# Reshaping a minibinder against 4-hydroxy-4-methyl-2-oxoglutarate aldolase

A lysine near the target's C-terminus meets all three helices of this 63-residue minibinder, offering both a hydrocarbon stem to rest against and a charged tip to pair with. The target is 4-hydroxy-4-methyl-2-oxoglutarate aldolase from a Gammaproteobacteria bacterium.

Target sequence: MFKTADLSDQYSDEIAILPQKFNLYGKNKHFCGNIRTVSCYEDNSFVKSILDENGKGMVLVVDGKASMNCALLGDMLADKAQKNEWSGIIVNGCIRDSEMISNIPLGVCALSTHPLKSVKKNIGEKDIEINLFDTIFVPGDFVYVDSDGILLSKFDLLAK

Starting binder: MTREERRAELEREIEELQREYRALKGPGNRNESIRRLKQTPEGRRVLADLDQRNADLRRLQAA

Predicted complex (target, then binder):
Amino acid sequence: MFKTADLSDQYSDEIAILPQKFNLYGKNKHFCGNIRTVSCYEDNSFVKSILDENGKGMVLVVDGKASMNCALLGDMLADKAQKNEWSGIIVNGCIRDSEMISNIPLGVCALSTHPLKSVKKNIGEKDIEINLFDTIFVPGDFVYVDSDGILLSKFDLLAK
Amino acid sequence: MTREERRAELEREIEELQREYRALKGPGNRNESIRRLKQTPEGRRVLADLDQRNADLRRLQAA
């Protein structure tokens, strides 16, 4: 299993380190994969639709604009993501159902929790570049997450 | 073309694009490198081509 500290030591000039701390909520405290993205604001329609797809080897990165007003992910969507083989989900915003999510074999990290669900008015975008805390997340890039942080690379650091 | 042949072709193309990326990226971390490449037509082409091949490889692995 990789450690972000080891990857940082080995690949310092080919990675970016996300400066913002995200909290880990899923059962899997280590996860990585090729990224897909969603950009939305208090509307989880596209989070739901993208997680319905096959996610094998993938991590979804959700730019919820750091909203603390509602949750973009709950236990039903997390269970769906696990069943569709997603490695994990990174939420720039809030999740809910944190006790249930802690038992799902999936990577989930987010800024915080909130009990209120978001709306579904079908507003958002999929698979675009997003900027979280001056760090660019590009669909097709690779992300690595553990309890120490989140790393990004243009290259698969675990290949070879 | 078989799935395995397509994977091998994508991997070779990604390796060439990685060499081009590394030749253009200059000093600094990934964020600085991406910002630098976006300043020229050649850098933008390399980023776009690399992003497309990484996405294609992702889709092939998920199939």
């Amino acid at each position: 299993m990789f450690k972000t500290a080891d990857l940082s030591d080995q690949y310092s000039d080919e990675i970016a380190i996300l400066p913002q701390k995200f909290n880990l909520y899923g059962k899997n405290k280590h996860f990585c994969g090729n990224i897909r993205t969603v950009s939305c604001y208090e509307d989880n329609s596209f989070v739901k639709s993208i997680l319905d797809e096959n996610g094998k080897g993938m991590v979804l990165v959700v730019d919820g604009k750091a909203s603390m007003n509602c949750a973009l992910l709950g236990d039903m969507l997390a269970d769906k993501a696990q069943k569709n083989e997603w490695s994990g989900i990174i939420v720039n915003g809030c999740i809910r159902d944190s006790e249930m999510i802690s038992n799902i074999p999936l990577g989930v990290c987010a800024l915080s929790t909130h009990p209120l669900k978001s709306v579904k008015k079908n507003i958002g975008e999929k698979d675009i570049e997003i900027n979280l805390f001056d760090t660019i997340f590009v669909p097709g890039d690779f992300v690595y997450v553990d309890s120490d942080g989140i790393l990004l690379s243009k290259f698969d650091l675990l290949a070879k | 073309m078989t799935r395995e042949e397509r994977r091998a072709e994508l991997e070779r193309e990604i390796e060439e694009l990685q060499r081009e990326y590394r030749a253009l990226k200059g000093p600094g971390n990934r964020n600085e490198s991406i910002r630098r490449l976006k300043q020229t037509p050649e850098g933008r082409r390399v980023l776009a081509d690399l992003d497309q091949r990484n996405a294609d490889l992702r889709r092939l692995q998920a199939a």

That lysine, Lys154, lies in a site built from strands and loops. Each mutant is compared with the parent, the best design up to that point. All structures and binding outcomes here come from computation, not measurement.

## 1. R22G+D51V

Binder Arg22, in helix 1, forms a salt bridge with target Glu14 and rests on Phe155. Binder Asp51, in helix 3, pairs with target Lys154 but lies near the acidic Glu129 and Asp141.

Together, the changes sharply reduce predicted binding. Gly22 holds no lasting contact, and Val51 only grazes target Val138 and Pro139. Losing both salt bridges probably outweighs any relief from repulsion, though neither change is tested alone.

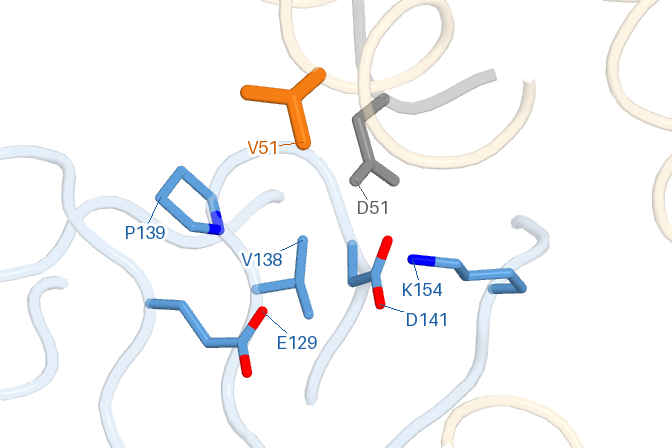
D51V near target Glu129, Asp141 and Lys154, with the old side chain gray, the new one orange and target residues blue. The close-ups each come from a single predicted structure, whose polar contacts are dashed; the discussion ignores those that don't recur across predictions.

## 2. R22V+R30N

Binder Arg22 changes again, now with Arg30 of helix 2. The latter hydrogen-bonds to the backbones of target Ile15 and Ile136, pairs with Asp141, and lies against Ala16, Leu152 and Ser153.

In modelled binding, this mutant is severely impaired. It cannot be placed reliably on the target, so its contacts are unknown. Shortening two well-connected arginines plausibly removes too much support.

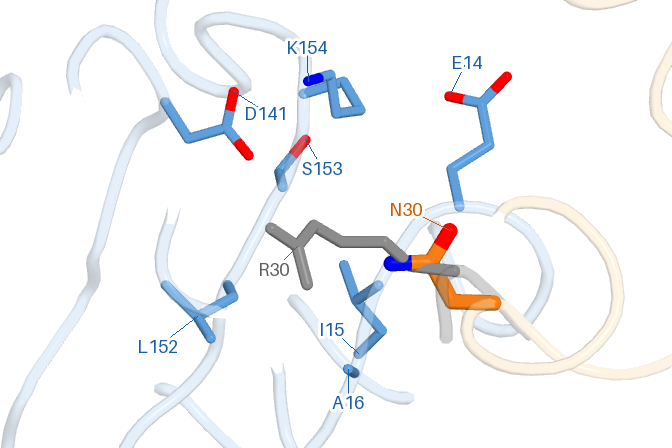
R30N, overlaid on the parent's pose, near target Ile15, Ala16 and Asp141.

## 3. Y21M

Binder Tyr21, in helix 1, lies against target Lys154 and Phe155.

Predicted affinity declines steeply from the parent's. No dependable bound arrangement emerges, suggesting that flexible methionine cannot replace the broad, rigid aromatic surface.

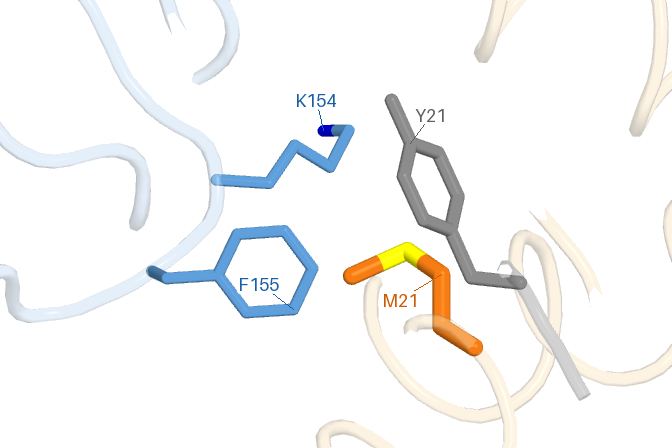
Y21M beside target Lys154 and Phe155.

## 4. R58D

Binder Arg58, in helix 3, hydrogen-bonds to target Asn34 and touches Met58 and Arg36, despite sharing the latter's charge.

The computed call is worse. Asp58 still touches target Asn34 and Met58 but loses the hydrogen bond and forms no salt bridge with Arg36. An opposite charge apparently helps little without the reach to use it.

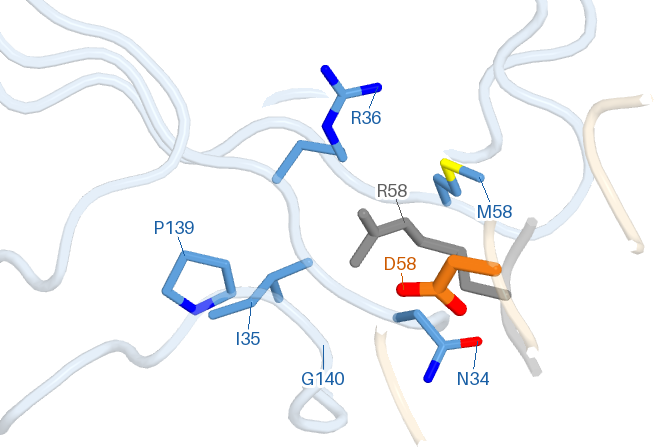
R58D near target Asn34, Arg36 and Met58.

## 5. K38R

Binder Lys38, in helix 2, forms a salt bridge with target Glu129.

This change is predicted to enhance binding, and the mutant becomes the parent. Arg38 keeps the bridge, while binder Arg58 gains a hydrogen bond to the backbone of target Ile35. Arginine's longer, forked side chain may meet the carboxylate more comfortably.

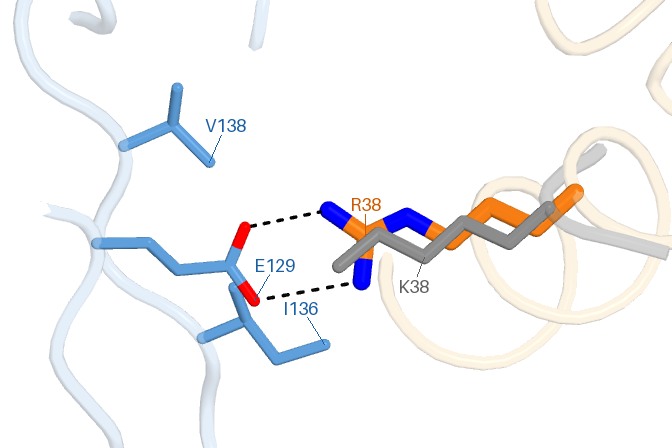
K38R with target Glu129, Ile136 and Val138.

## 6. R38H

The binder's new Arg38, paired with target Glu129, becomes histidine.

Expected binding is greatly impaired. His38 makes no persistent contact, probably because histidine is shorter and mostly uncharged.

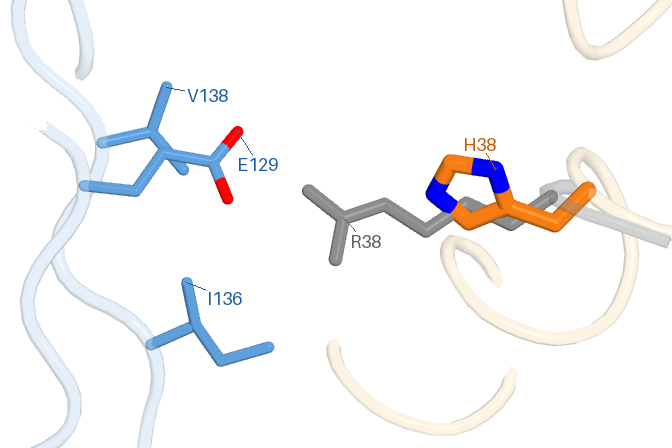
R38H with target Glu129, Ile136 and Val138.

## 7. N54H+A62L

In helix 3, binder Asn54 touches target Gly140 and hydrogen-bonds to the Lys154 backbone. Binder Ala62 bonds through its backbone to the target's own Asn54.

Modelled affinity falls below the parent's. His54 meets target Phe142, and Leu62 meets target Asn54 and Met58, but both hydrogen bonds disappear. Binder Ile34 and Leu50 also leave target Lys154. Added bulk at either position may unsettle the fit.

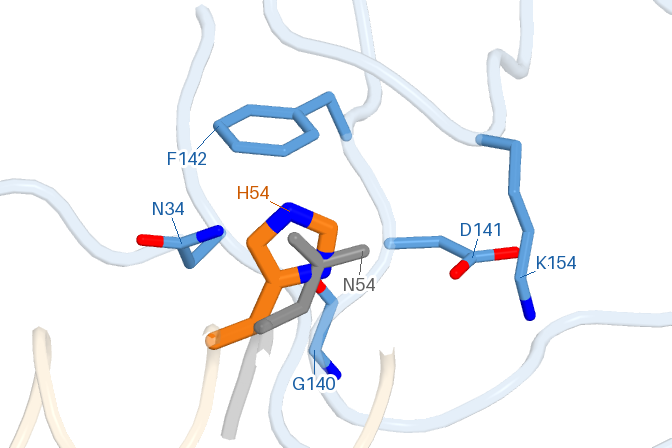
Binder N54H near target Gly140, Phe142 and Lys154.

## 8. L47W

Binder Leu47, in helix 3, only brushes target Lys154.

The prediction for L47W is worse. Trp47 hydrogen-bonds to target Glu129 and rests on Val138, and other contacts appear. However, binder Lys25 loses its salt bridge to target Asp13, and binder Ile34 and Leu50 part from target Lys154. The large ring may gain its contacts by displacing more useful ones.

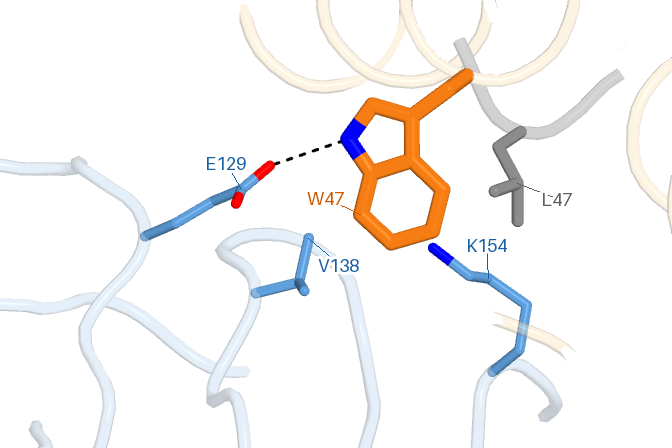
L47W among target Glu129, Val138 and Lys154.

## 9. D51E

Binder Asp51 pairs with target Lys154, close to target Asp141.

Lengthening it by one carbon reduces predicted binding. Glu51 lies against target Val138 without the salt bridge, and binder Arg58 and Ala62 each lose a hydrogen bond. Valine also gave up this bridge, so both charge and length seem to matter.

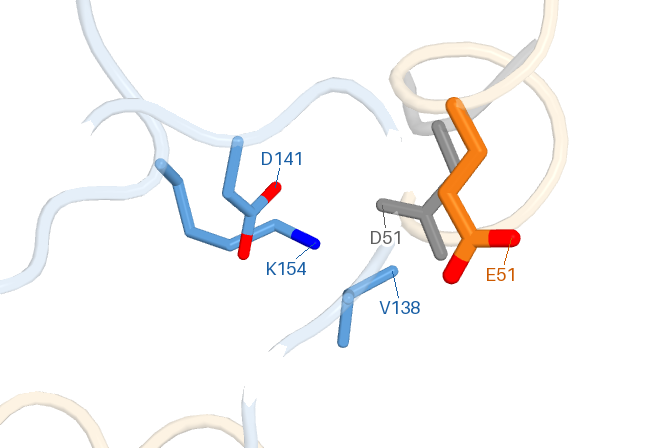
D51E near target Val138, Asp141 and Lys154.

## 10. A55V

Binder Ala55, in helix 3, makes glancing contact with target Gly140.

Computed binding is improved, and A55V joins K38R in the parent. Val55 only skims target Pro139 and Gly140, while binder Arg30 gains contact with target Lys154. These small differences do not clearly explain the gain.

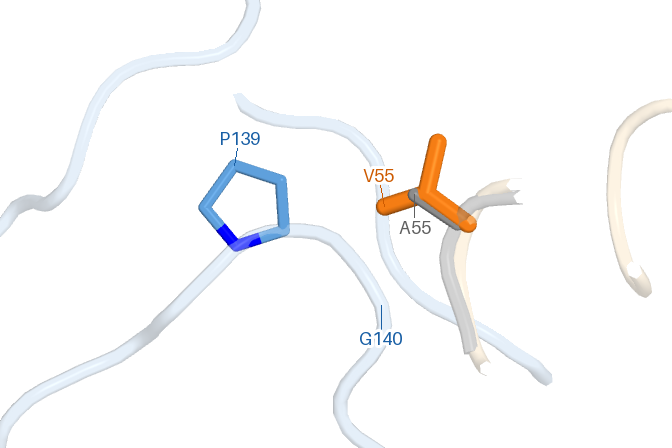
A55V beside target Pro139 and Gly140.

## 11. R30Y+R38S

Binder Arg30 holds its network around target Ile15, Ile136 and Asp141, while binder Arg38 pairs with target Glu129.

Expected affinity drops far below the parent's. Tyr30 keeps the backbone bonds and much of the packing, but its link to target Asp141 becomes a hydrogen bond. Ser38 has no stable partner. The two lost salt bridges are the likely cost, in unknown shares.

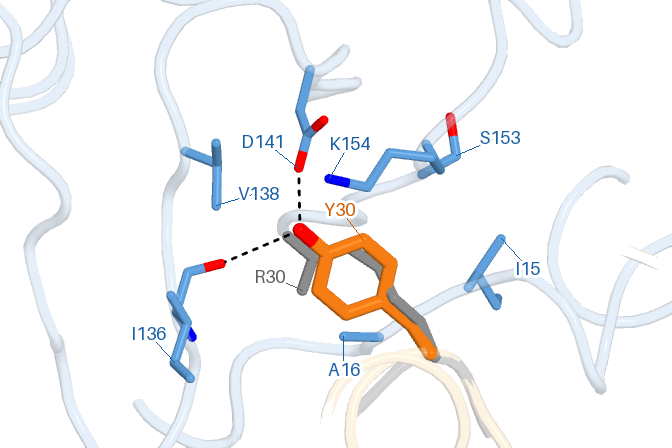
R30Y among target Ile15, Ile136 and Asp141.

## 12. R59E+Q61N

Binder Arg59 and Gln61, late in helix 3, have no sustained contact with the target.

The predicted call is better, and both changes enter the parent. Glu59 grazes target Met58, and Asn61 grazes target Lys56, while binder Asn31 loses its bond to the target Asp134 backbone. The contacts leave the gain unexplained. Less positive charge near target Arg36 and Lys56 might help, but neither change can be credited alone.

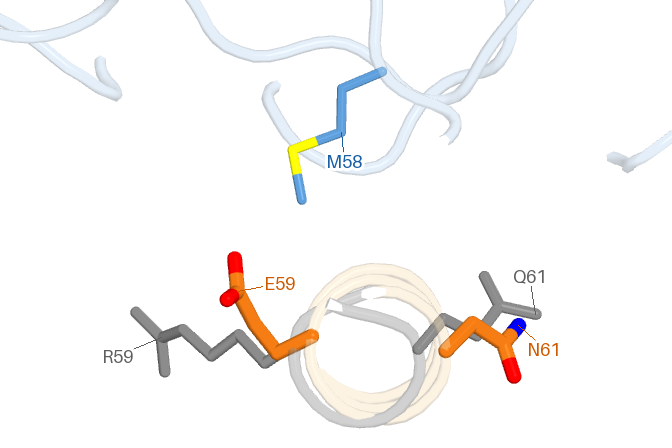
R59E+Q61N with target Met58.

## 13. L50N

Binder Leu50, in helix 3, nestles against target Lys154 and Phe155.

The change does little to predicted binding, so the parent stays. Asn50 hydrogen-bonds to the target Lys154 backbone, perhaps offsetting the lost packing.

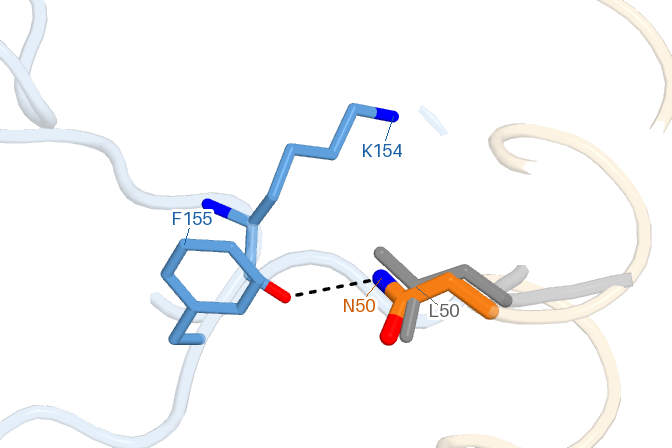
L50N beside target Lys154 and Phe155.

## 14. N29S

Binder Asn29, in a loop, lightly touches target Ser12, Asp13 and Ile15.

Modelled binding is essentially unchanged, and the parent is kept. Ser29 still brushes the latter two residues, consistent with a peripheral role.

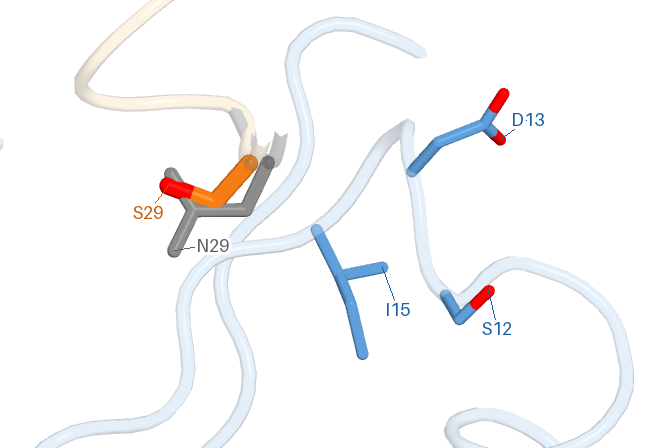
N29S near target Ser12, Asp13 and Ile15.

## 15. N31S

Binder Asn31, in helix 2, skims target Ala16 and Asp134 through Ile136.

Predicted affinity shows no clear departure from the parent, which is retained. Ser31 grazes only target Ala16, so the other faint contacts probably contribute little.

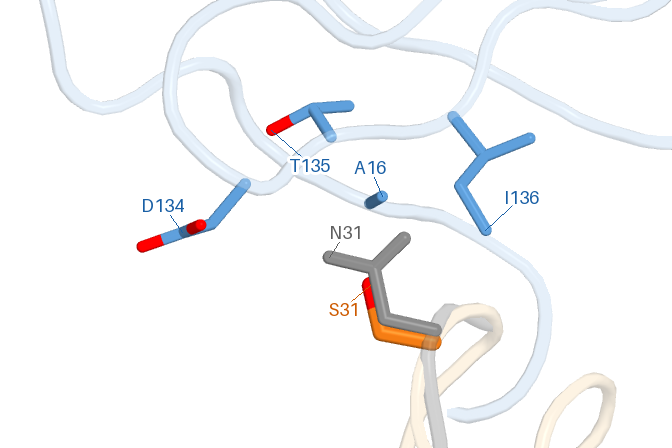
N31S near target Ala16, Asp134, Thr135 and Ile136.

## 16. N29R+R58L

Binder Asn29 sits at the interface's edge, whereas binder Arg58 hydrogen-bonds to target Asn34 and the Ile35 backbone.

The computed call is worse. Arg29 bonds to the target Ser12 backbone. Leu58 touches target Asn34 and Met58 but loses both hydrogen bonds. This echoes R58D and points to position 58, although Arg29 may contribute.

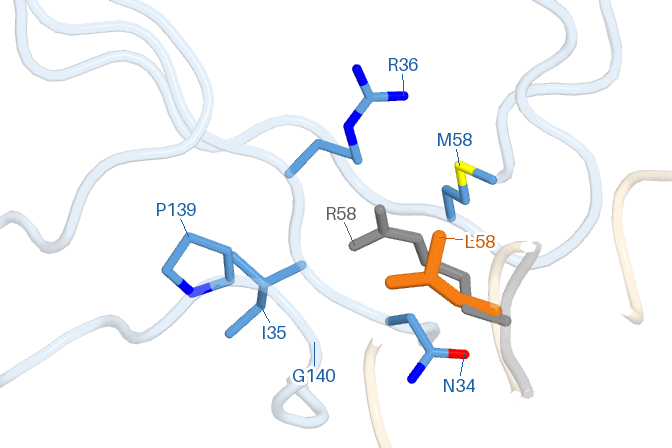
R58L near target Asn34, Ile35, Arg36 and Met58.

## The resulting design

The best design carries K38R+A55V+R59E+Q61N. It is predicted to bind far better than the start, with a confidently modelled interface.

Final binder: MTREERRAELEREIEELQREYRALKGPGNRNESIRRLRQTPEGRRVLADLDQRNVDLRELNAA

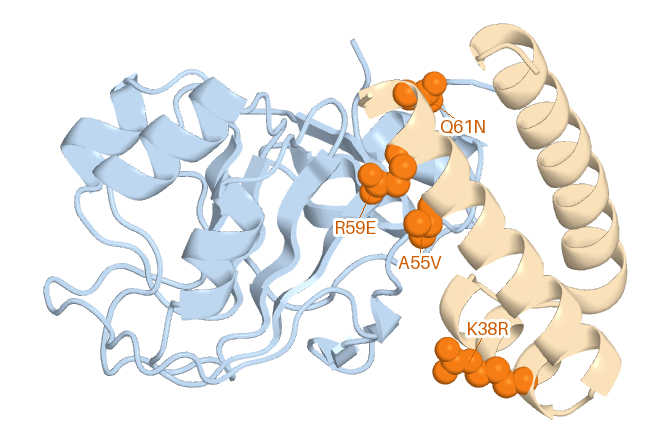
The final complex, with the target pale blue, the binder pale orange and the changed side chains as orange spheres.

## What this target wants

The predictions favor surrounding target Lys154, with the binder's aromatic Tyr21 against it and the short, acidic Asp51 pairing with its charge. They favor arginine at binder position 38 for target Glu129, and at binder position 58 for hydrogen bonds to target Asn34 and Ile35. Binder Arg22 and Arg30, facing target Glu14 and Asp141, also appear worth keeping, though that evidence comes only from double mutants.

At the binder's margins, Val55 and the Glu59 and Asn61 pair are favored, while serine at 29 or 31 and asparagine at 50 are tolerated. The predictions discourage shortening the interface arginines, lengthening Asp51, and adding bulk at 47 or at 54 and 62 together, where new contacts come at the expense of existing ones.